User: The target is a bacterial sulfite oxidase-like oxidoreductase.

Target sequence: MGIFQRRPSGPEFAPQPTRPRVPPNQSVTTSFPTLTVEQIPSVDMNNFTFRFWGEVREPTGMTWQQLMAVKHTTMTADFHCVTGFSMLGTEWGGALVRDVLEAAHVQLSTSARFVMAHCITEFTTNLPLDALLADDTMLVWEWNRLPLTNEHGGPLRLLVPSLYAWKDAKWVSGFEFLAEDRPGYWESRGYHMHGDPWKEERYG

Starting binder: GLKYRLFLKEMLEKAEEKGKKFGIDPKFVEKIKEEFKKLYEKDPEKSAKMIEDFLLDKKKKIKDPKYKDYLLDVVSVLMSFRHH

Here is the predicted structure of the unmutated complex.
Amino acid sequence: MGIFQRRPSGPEFAPQPTRPRVPPNQSVTTSFPTLTVEQIPSVDMNNFTFRFWGEVREPTGMTWQQLMAVKHTTMTADFHCVTGFSMLGTEWGGALVRDVLEAAHVQLSTSARFVMAHCITEFTTNLPLDALLADDTMLVWEWNRLPLTNEHGGPLRLLVPSLYAWKDAKWVSGFEFLAEDRPGYWESRGYHMHGDPWKEERYG
Amino acid sequence: GLKYRLFLKEMLEKAEEKGKKFGIDPKFVEKIKEEFKKLYEKDPEKSAKMIEDFLLDKKKKIKDPKYKDYLLDVVSVLMSFRHH
């Protein structure tokens, strides 16, 4: 019999160990820079199209109205910057990427294993297909229940909570499905192809 | 504009702070900081992209892994102003 009040659960149920709240060599912050020095693209929502191409049966797209009709999802996610700062418990609203693909009737070829996220700007980032289809990967247009500001990626941002935040492409405009992985903007500039914060995959 | 001055100020401070963290030669850090100032004065609005290009080009030319990692870590601060 233990002499401490806190003891492990009995043999009928033993909770699985949980990972630490924060990835290796990250510090929690409540303040990120509120200023952006990047030129914010101008977006005409009446001509907005989110596109799907590459390793698909047929290239296709969605208008903004069609995207807004996808099942709306709200979730809490953490944001892990490769600079070493994490913001925890941020609330995002939008649609799960897998729900978007289903609504758009995207038929991936059997050879599709990766994706390149493309943006209205020249920015790109690659990720594994299974990371794109994860239960927490979204296209978002709301942050803390308010419209996502243009500075932070409005009208549409990719959210990939499982990877470092440079994968969260601002002003995202389409997915190119790939049989073989290809580096995007930061990945071709010395950052890791995958970017898993829990494995500390910062540099390539 | 004021926001580009705040950007420059942050980049100078972080280059110095990270230089100490990585054990980088202070003369190398001072050369980096002077180049940031030159690029800002040339065109404040485009200085973030010019500083990014400068740091990445310098990283390509450096063979010492400690200095490469330092330069990439300085670039990561810039990410928060450019892409986050």

Expert: Every structure here, and every gain, loss or lack of change in binding, is computed rather than measured.

User: With the starting binder as the template, what does D73I/V75S/M79D/H84Y do?

Expert: It is predicted to impair binding severely, and no reliable pose emerges. In the template, binder Met79 lies against target Val82, Trp166, Trp186 and Tyr191. Burying a charged aspartate there is probably costly, though the other substitutions may contribute.

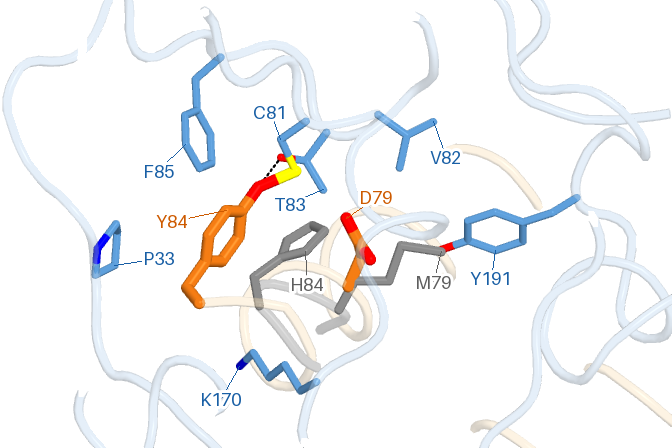
H84Y and M79D near target Cys81, Val82 and Tyr191, with old side chains gray, new ones orange and target residues blue. These views use one predicted model apiece and draw its polar contacts as dashes; the description keeps to bonds found in a majority of the models.

User: How does Y4Q/V75R fare?

Expert: The variant is predicted to bind far more weakly and cannot be placed with confidence. Binder Tyr4 normally rests on target Val37, and binder Val75 on target Trp186 and Tyr191. A long, charged arginine may not fit the valine's space.

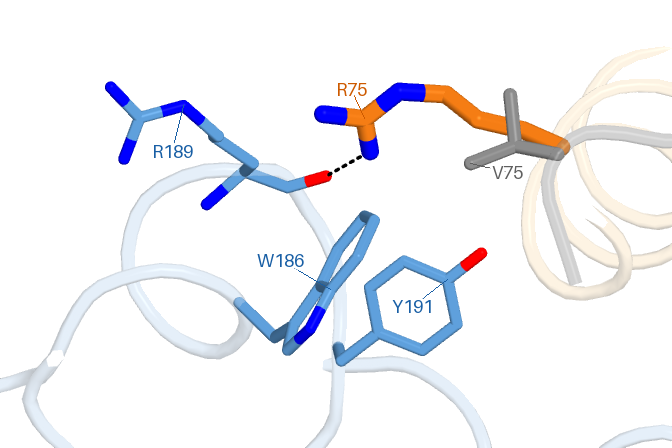
V75R beside target Trp186, Arg189 and Tyr191.

User: And K3A/L56N?

Expert: This pair is predicted to be very harmful. Binder Lys3 lies along target Leu35 and hydrogen-bonds to the Thr36 backbone, whereas alanine only grazes Val37. Binder Asn56 still meets target Arg189, but may cover its nonpolar stem less well than leucine does.

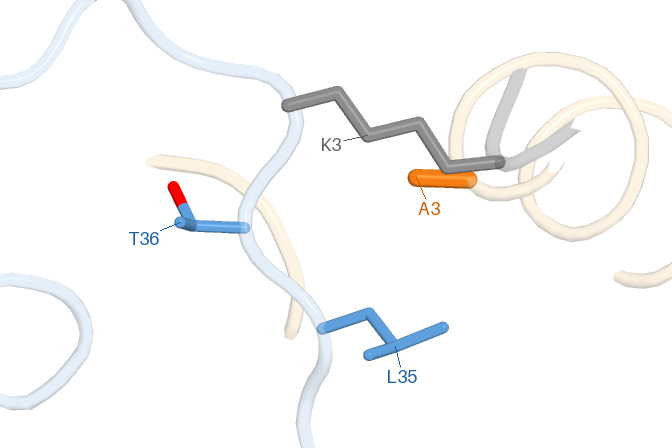
K3A beside target Leu35 and Thr36.

User: What about L72N/M79P?

Expert: It is predicted to impair binding greatly, leaving no dependable pose. Binder Leu72 normally covers target Gly190, Tyr191 and Tyr203, near the aromatic pocket that holds binder Met79. Both hydrophobic side chains are lost, and proline probably also distorts the binder's fourth helix.

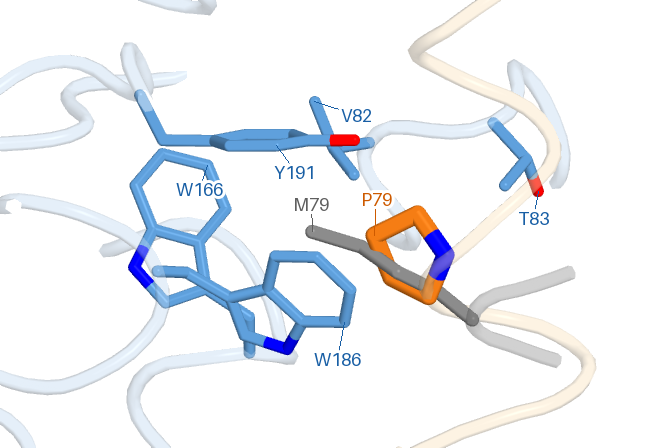
M79P among target Val82, Trp166, Trp186 and Tyr191.

User: What happens with S80Y/H83I?

Expert: It is predicted to be harmless but no better, so the template stays. Binder Ser80 only brushes target Pro33, while tyrosine meets Phe32, Pro33, Cys81 and Phe85. Binder position 83 trades target Phe123 for Phe79, Ala165 and a backbone hydrogen bond to Arg157. Hydrogen bonds lost elsewhere, to target Thr36 and Tyr185, may offset these gains.

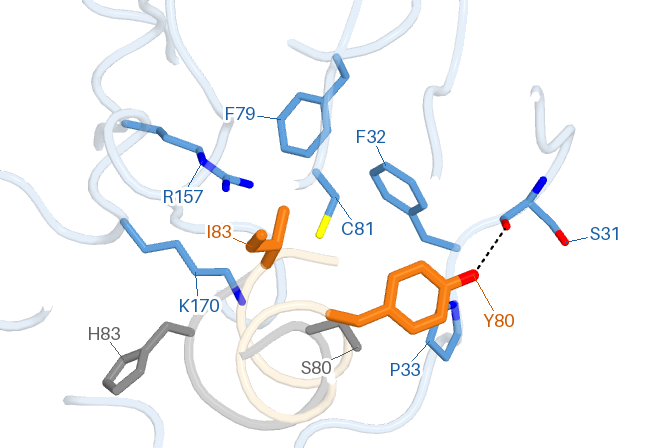
H83I and S80Y near target Phe32, Pro33 and Phe79, with the old binder laid onto the new pose.

User: What comes of K3L/F7L?

Expert: The binder is predicted to bind more weakly. Its Leu3 touches target Leu35 and Val37 but cannot make lysine's hydrogen bond to Thr36. Binder Leu7 hardly reaches target Val37, which the larger phenylalanine covers. Hydrophobicity alone seems insufficient along this loop.

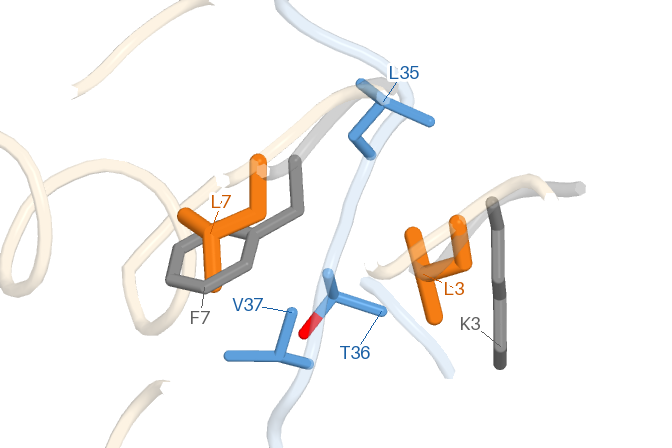
K3L and F7L along target Leu35, Thr36 and Val37.

User: And K3A/E45I/L72A/V77L?

Expert: These substitutions are predicted to be harmful. Binder Ala3 again lacks the bond to target Thr36. Binder Ala72 keeps its backbone hydrogen bond and touches target Tyr203, but no longer covers Gly190 and Tyr191. Binder positions 45 and 77 make little or no contact before or after.

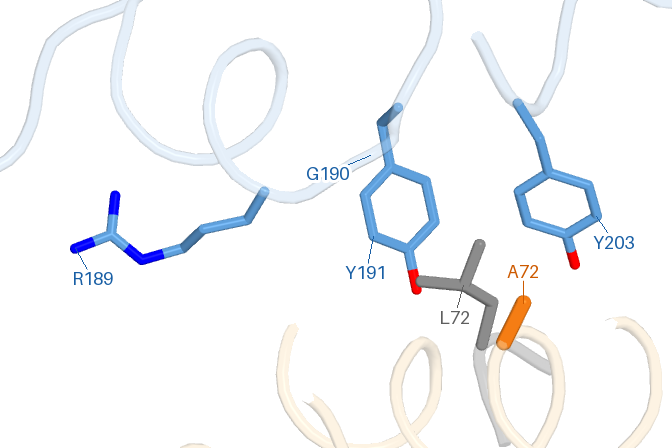
L72A beside target Gly190, Tyr191 and Tyr203.

User: What does A48E/S76A do?

Expert: It is predicted to leave binding about unchanged, and is not kept. Binder Glu48 retains alanine's contact with target Val37 and adds hydrogen bonds to Thr36 and the Val37 backbone. However, binder Phe81 loses its backbone bonds to those residues, suggesting an even exchange. Binder position 76 also stops touching target Thr83.

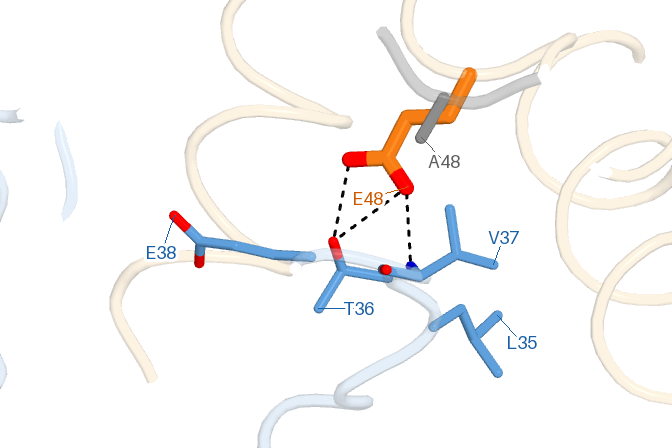
A48E beside target Thr36 and Val37.

User: How about F7W/L72H/D73N/R82S?

Expert: This variant is predicted to bind much more weakly. Binder Asp73 and Arg82 hydrogen-bond to target Tyr203 and Tyr185 respectively, while their replacements only skim the surface. Binder Trp7 keeps target Val37, and binder His72 loses the packing against target Gly190. No single cause can be separated out.

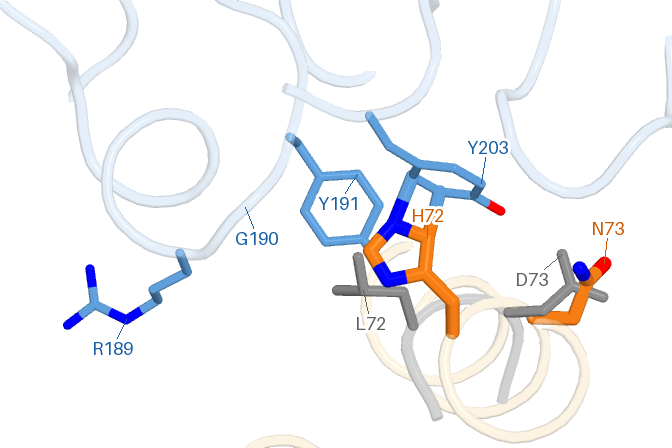
L72H and D73N near target Gly190, Tyr191 and Tyr203.

User: What is the effect of L6F/L72I/V77T/F81H?

Expert: It is predicted to impair binding sharply. Binder His81 keeps backbone bonds to the target loop but swaps phenylalanine's packing on Pro33 and Val37 for Leu35. Binder Phe6 largely loses target Leu35, and binder Ile72 loses target Gly190, while binder position 77 stays peripheral. Poorer nonpolar fit is a plausible cause.

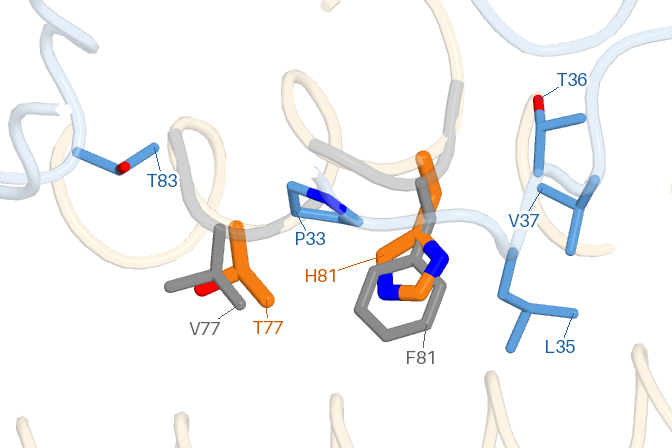
F81H and V77T near target Pro33, Leu35, Val37 and Thr83.

User: And E52L/H83F?

Expert: The pair is predicted to be harmful. Binder Leu52 retains target Trp186 but loses glutamate's packing and hydrogen bond with Tyr185, and binder Lys49 loses its bond to that tyrosine too. Binder position 83 moves from target Phe123 to Phe79, apparently without compensating.

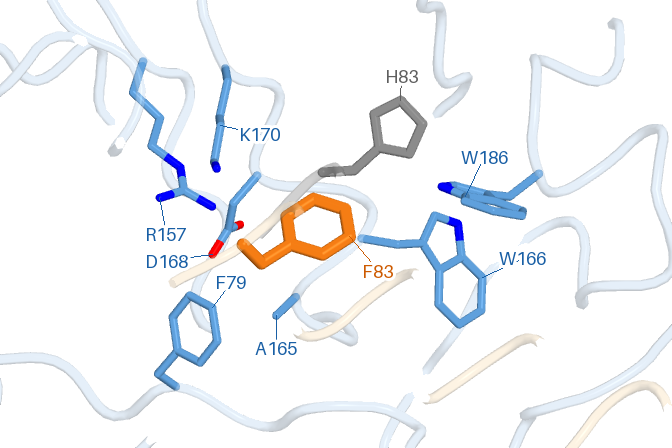
H83F near target Phe79, Ala165 and Trp166, with the old binder laid onto the new pose.

User: How does Y4W/R82H compare?

Expert: It is predicted to bind more weakly than the template. Binder Trp4 still rests on target Val37. Binder His82 gives up arginine's hydrogen bond to target Tyr185 for bonds to Glu38 and, through its backbone, Lys170. The cost may lie next door, where binder Phe81 loses target Pro33 and its backbone pairing with Val37.

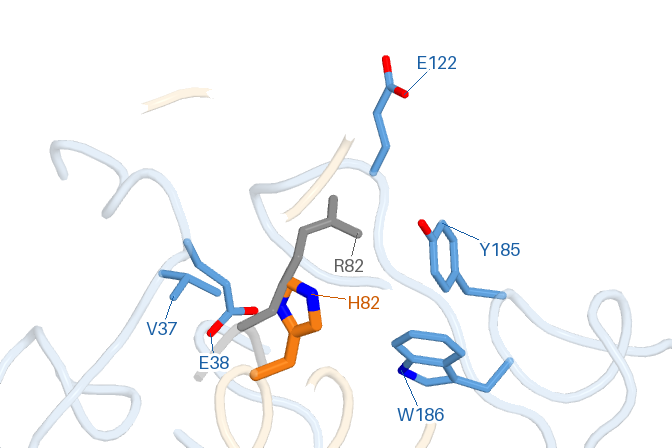
R82H near target Val37, Glu38 and Tyr185.

User: What about K3W/S76Y/S80V/H83N?

Expert: The set is predicted to be very harmful, with no trustworthy pose to explain why. Tryptophan may forfeit binder Lys3's bond to target Thr36, and tyrosine may be too bulky where binder Ser76 sits against target Thr83.

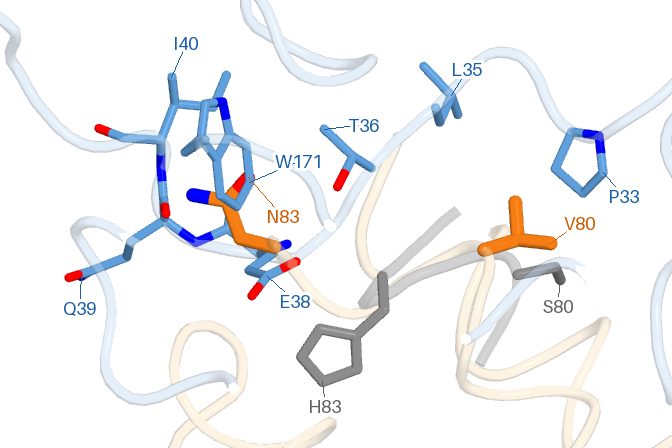
H83N and S80V with target Pro33, Leu35 and Glu38, the variant laid onto the template's pose.

User: What happens with D73E/R82M/H83Q/H84F?

Expert: This round is predicted to improve binding and gives the new template. Binder His84 touches target Phe79 and Cys81, whereas phenylalanine nestles among Phe32, Phe79, Met87, Trp92, Trp143 and His152, with backbone bonds to His152 and Arg157. Such an aromatic pocket should suit a nonpolar ring.

Binder Gln83 leaves target Phe123 for Phe79, Ala165 and Trp166, hydrogen-bonding to Arg157 and the Trp166 backbone. Binder Glu73 keeps the bond to target Tyr203 and adds packing. Binder Met82 stays on target Glu38, exchanging the Tyr185 bond for a backbone bond to Lys170. The credit belongs to the set.

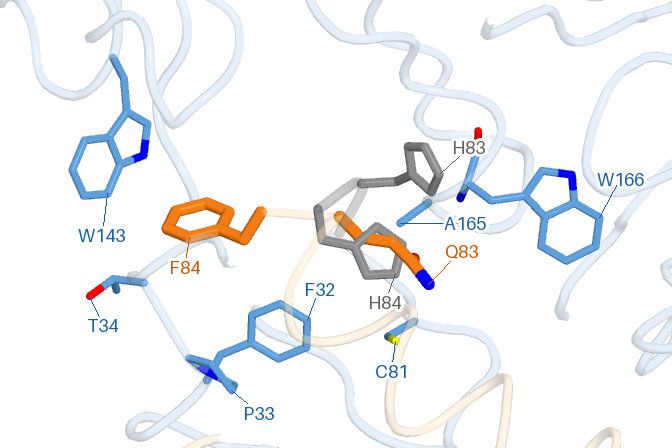
H84F and H83Q among target Phe32, Trp143, Ala165 and Trp166.

User: And K59I/V75T on that template?

Expert: The pair is predicted to be helpful and is carried forward. Binder Thr75, similar in shape to valine, still meets target Trp186 and Tyr191, and binder position 59 remains marginal near target Arg189. Binder Leu56 and Ser76 gain contacts with target Trp186 and Val82 respectively. Removing a positive charge near the arginine may help, but the contacts do not settle the cause.

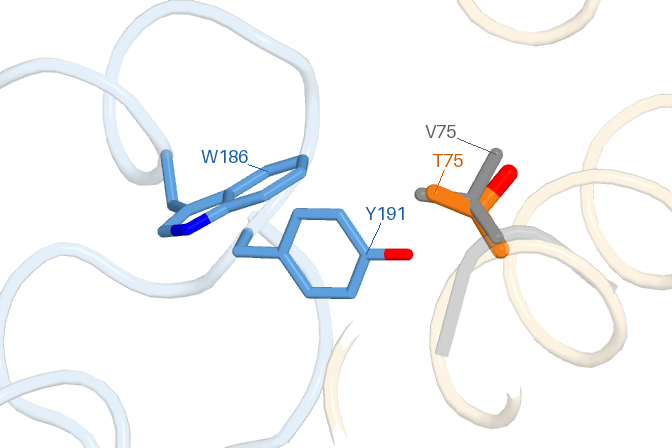
V75T against target Trp186 and Tyr191.

User: What does Y4F/D69K do?

Expert: The variant is predicted to bind more tightly and becomes the template. Binder Phe4 keeps the contact with target Val37, so the tyrosine hydroxyl appears dispensable. Binder Asp69 has no consistent partner, while lysine reaches target Tyr203, perhaps laying its long chain against the ring.

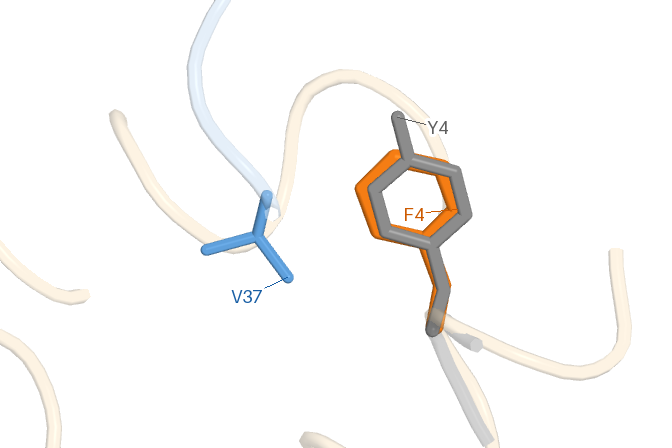
Y4F beside target Val37.

User: How does K3L/M79Y fare?

Expert: It is predicted to impair binding severely, and the binder has no reliable placement. Leucine cannot supply binder Lys3's side-chain hydrogen bond, and a rigid tyrosine probably fits poorly where flexible methionine settles among the target's aromatic rings.

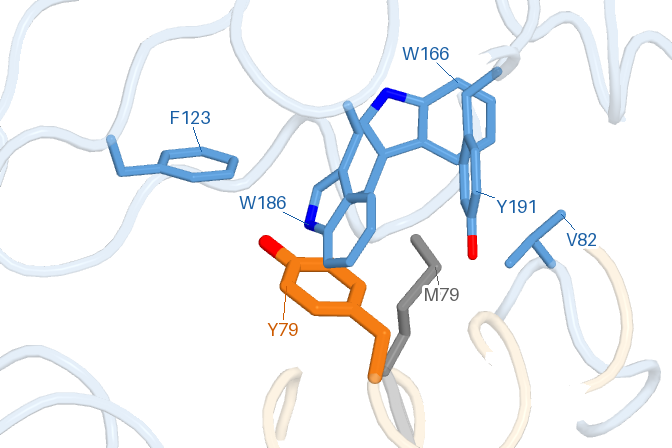
M79Y among target Val82, Trp166, Trp186 and Tyr191.

User: And F4W/L72M/S76N/F84I?

Expert: This variant is predicted to bind far more weakly. Binder Ile84 keeps target Phe32 and Phe79 but loses Met87, and binder Gln83 slips off target Phe79, suggesting a less well filled pocket. Binder Met72 loses the backbone bond to target Tyr191. Binder Asn76 leaves target Val82 and redirects its hydrogen bonds from Thr83 to Tyr191 and Tyr203. Binder Trp4 stays on target Val37.

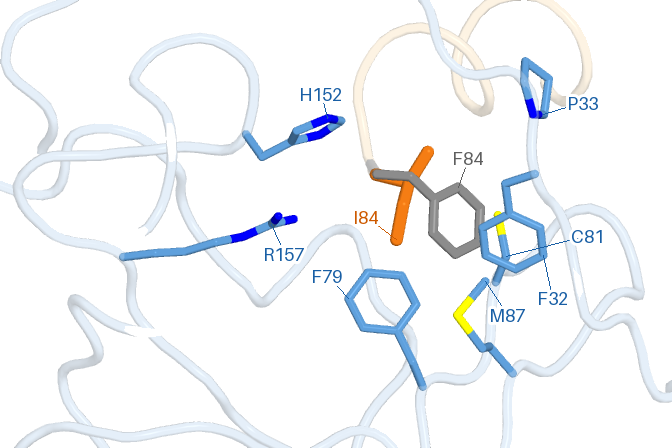
F84I among target Phe32, Phe79, Met87 and His152.

User: Which design is best overall?

Expert: The template carrying Y4F/K59I/D69K/D73E/V75T/R82M/H83Q/H84F. It is predicted to bind far more tightly than the starting binder, with a confidently modelled interface.

Final sequence: GLKFRLFLKEMLEKAEEKGKKFGIDPKFVEKIKEEFKKLYEKDPEKSAKMIEDFLLDKIKKIKDPKYKKYLLEVTSVLMSFMQF

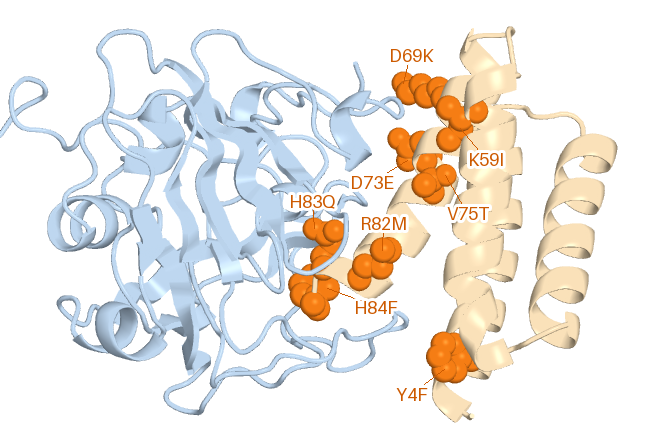
The final complex, with the target pale blue, the binder pale orange and side chains that differ from the start as orange spheres.

User: What does this target want from a binder?

Expert: The predictions favor an interface carried by the binder's fourth helix and tail. Binder Leu72 covers target Gly190, Tyr191 and Tyr203, and flexible binder Met79 fills the pocket by target Trp166 and Trp186. Binder Gln83 offers a polar side chain to the target Trp166 backbone, and binder Phe84 puts a ring against target Phe32, Phe79 and Met87. Binder positions 75 and 76 do best small, with longer side chains at 69 and 73 reaching target Tyr203 and at 82 lying on target Glu38.

Along target Leu35 to Val37, the predictions favor the binder's hydrogen-bonding Lys3 and phenylalanines at 4, 7 and 81. Near target Tyr185 and Trp186, they favor the binder's polar Glu52 and nonpolar Leu56.

They disfavor aspartate, proline or tyrosine at binder position 79, bulk at 75 or 76, and replacing Lys3 or Leu72. Because every round combines substitutions, each preference for a single position remains an inference.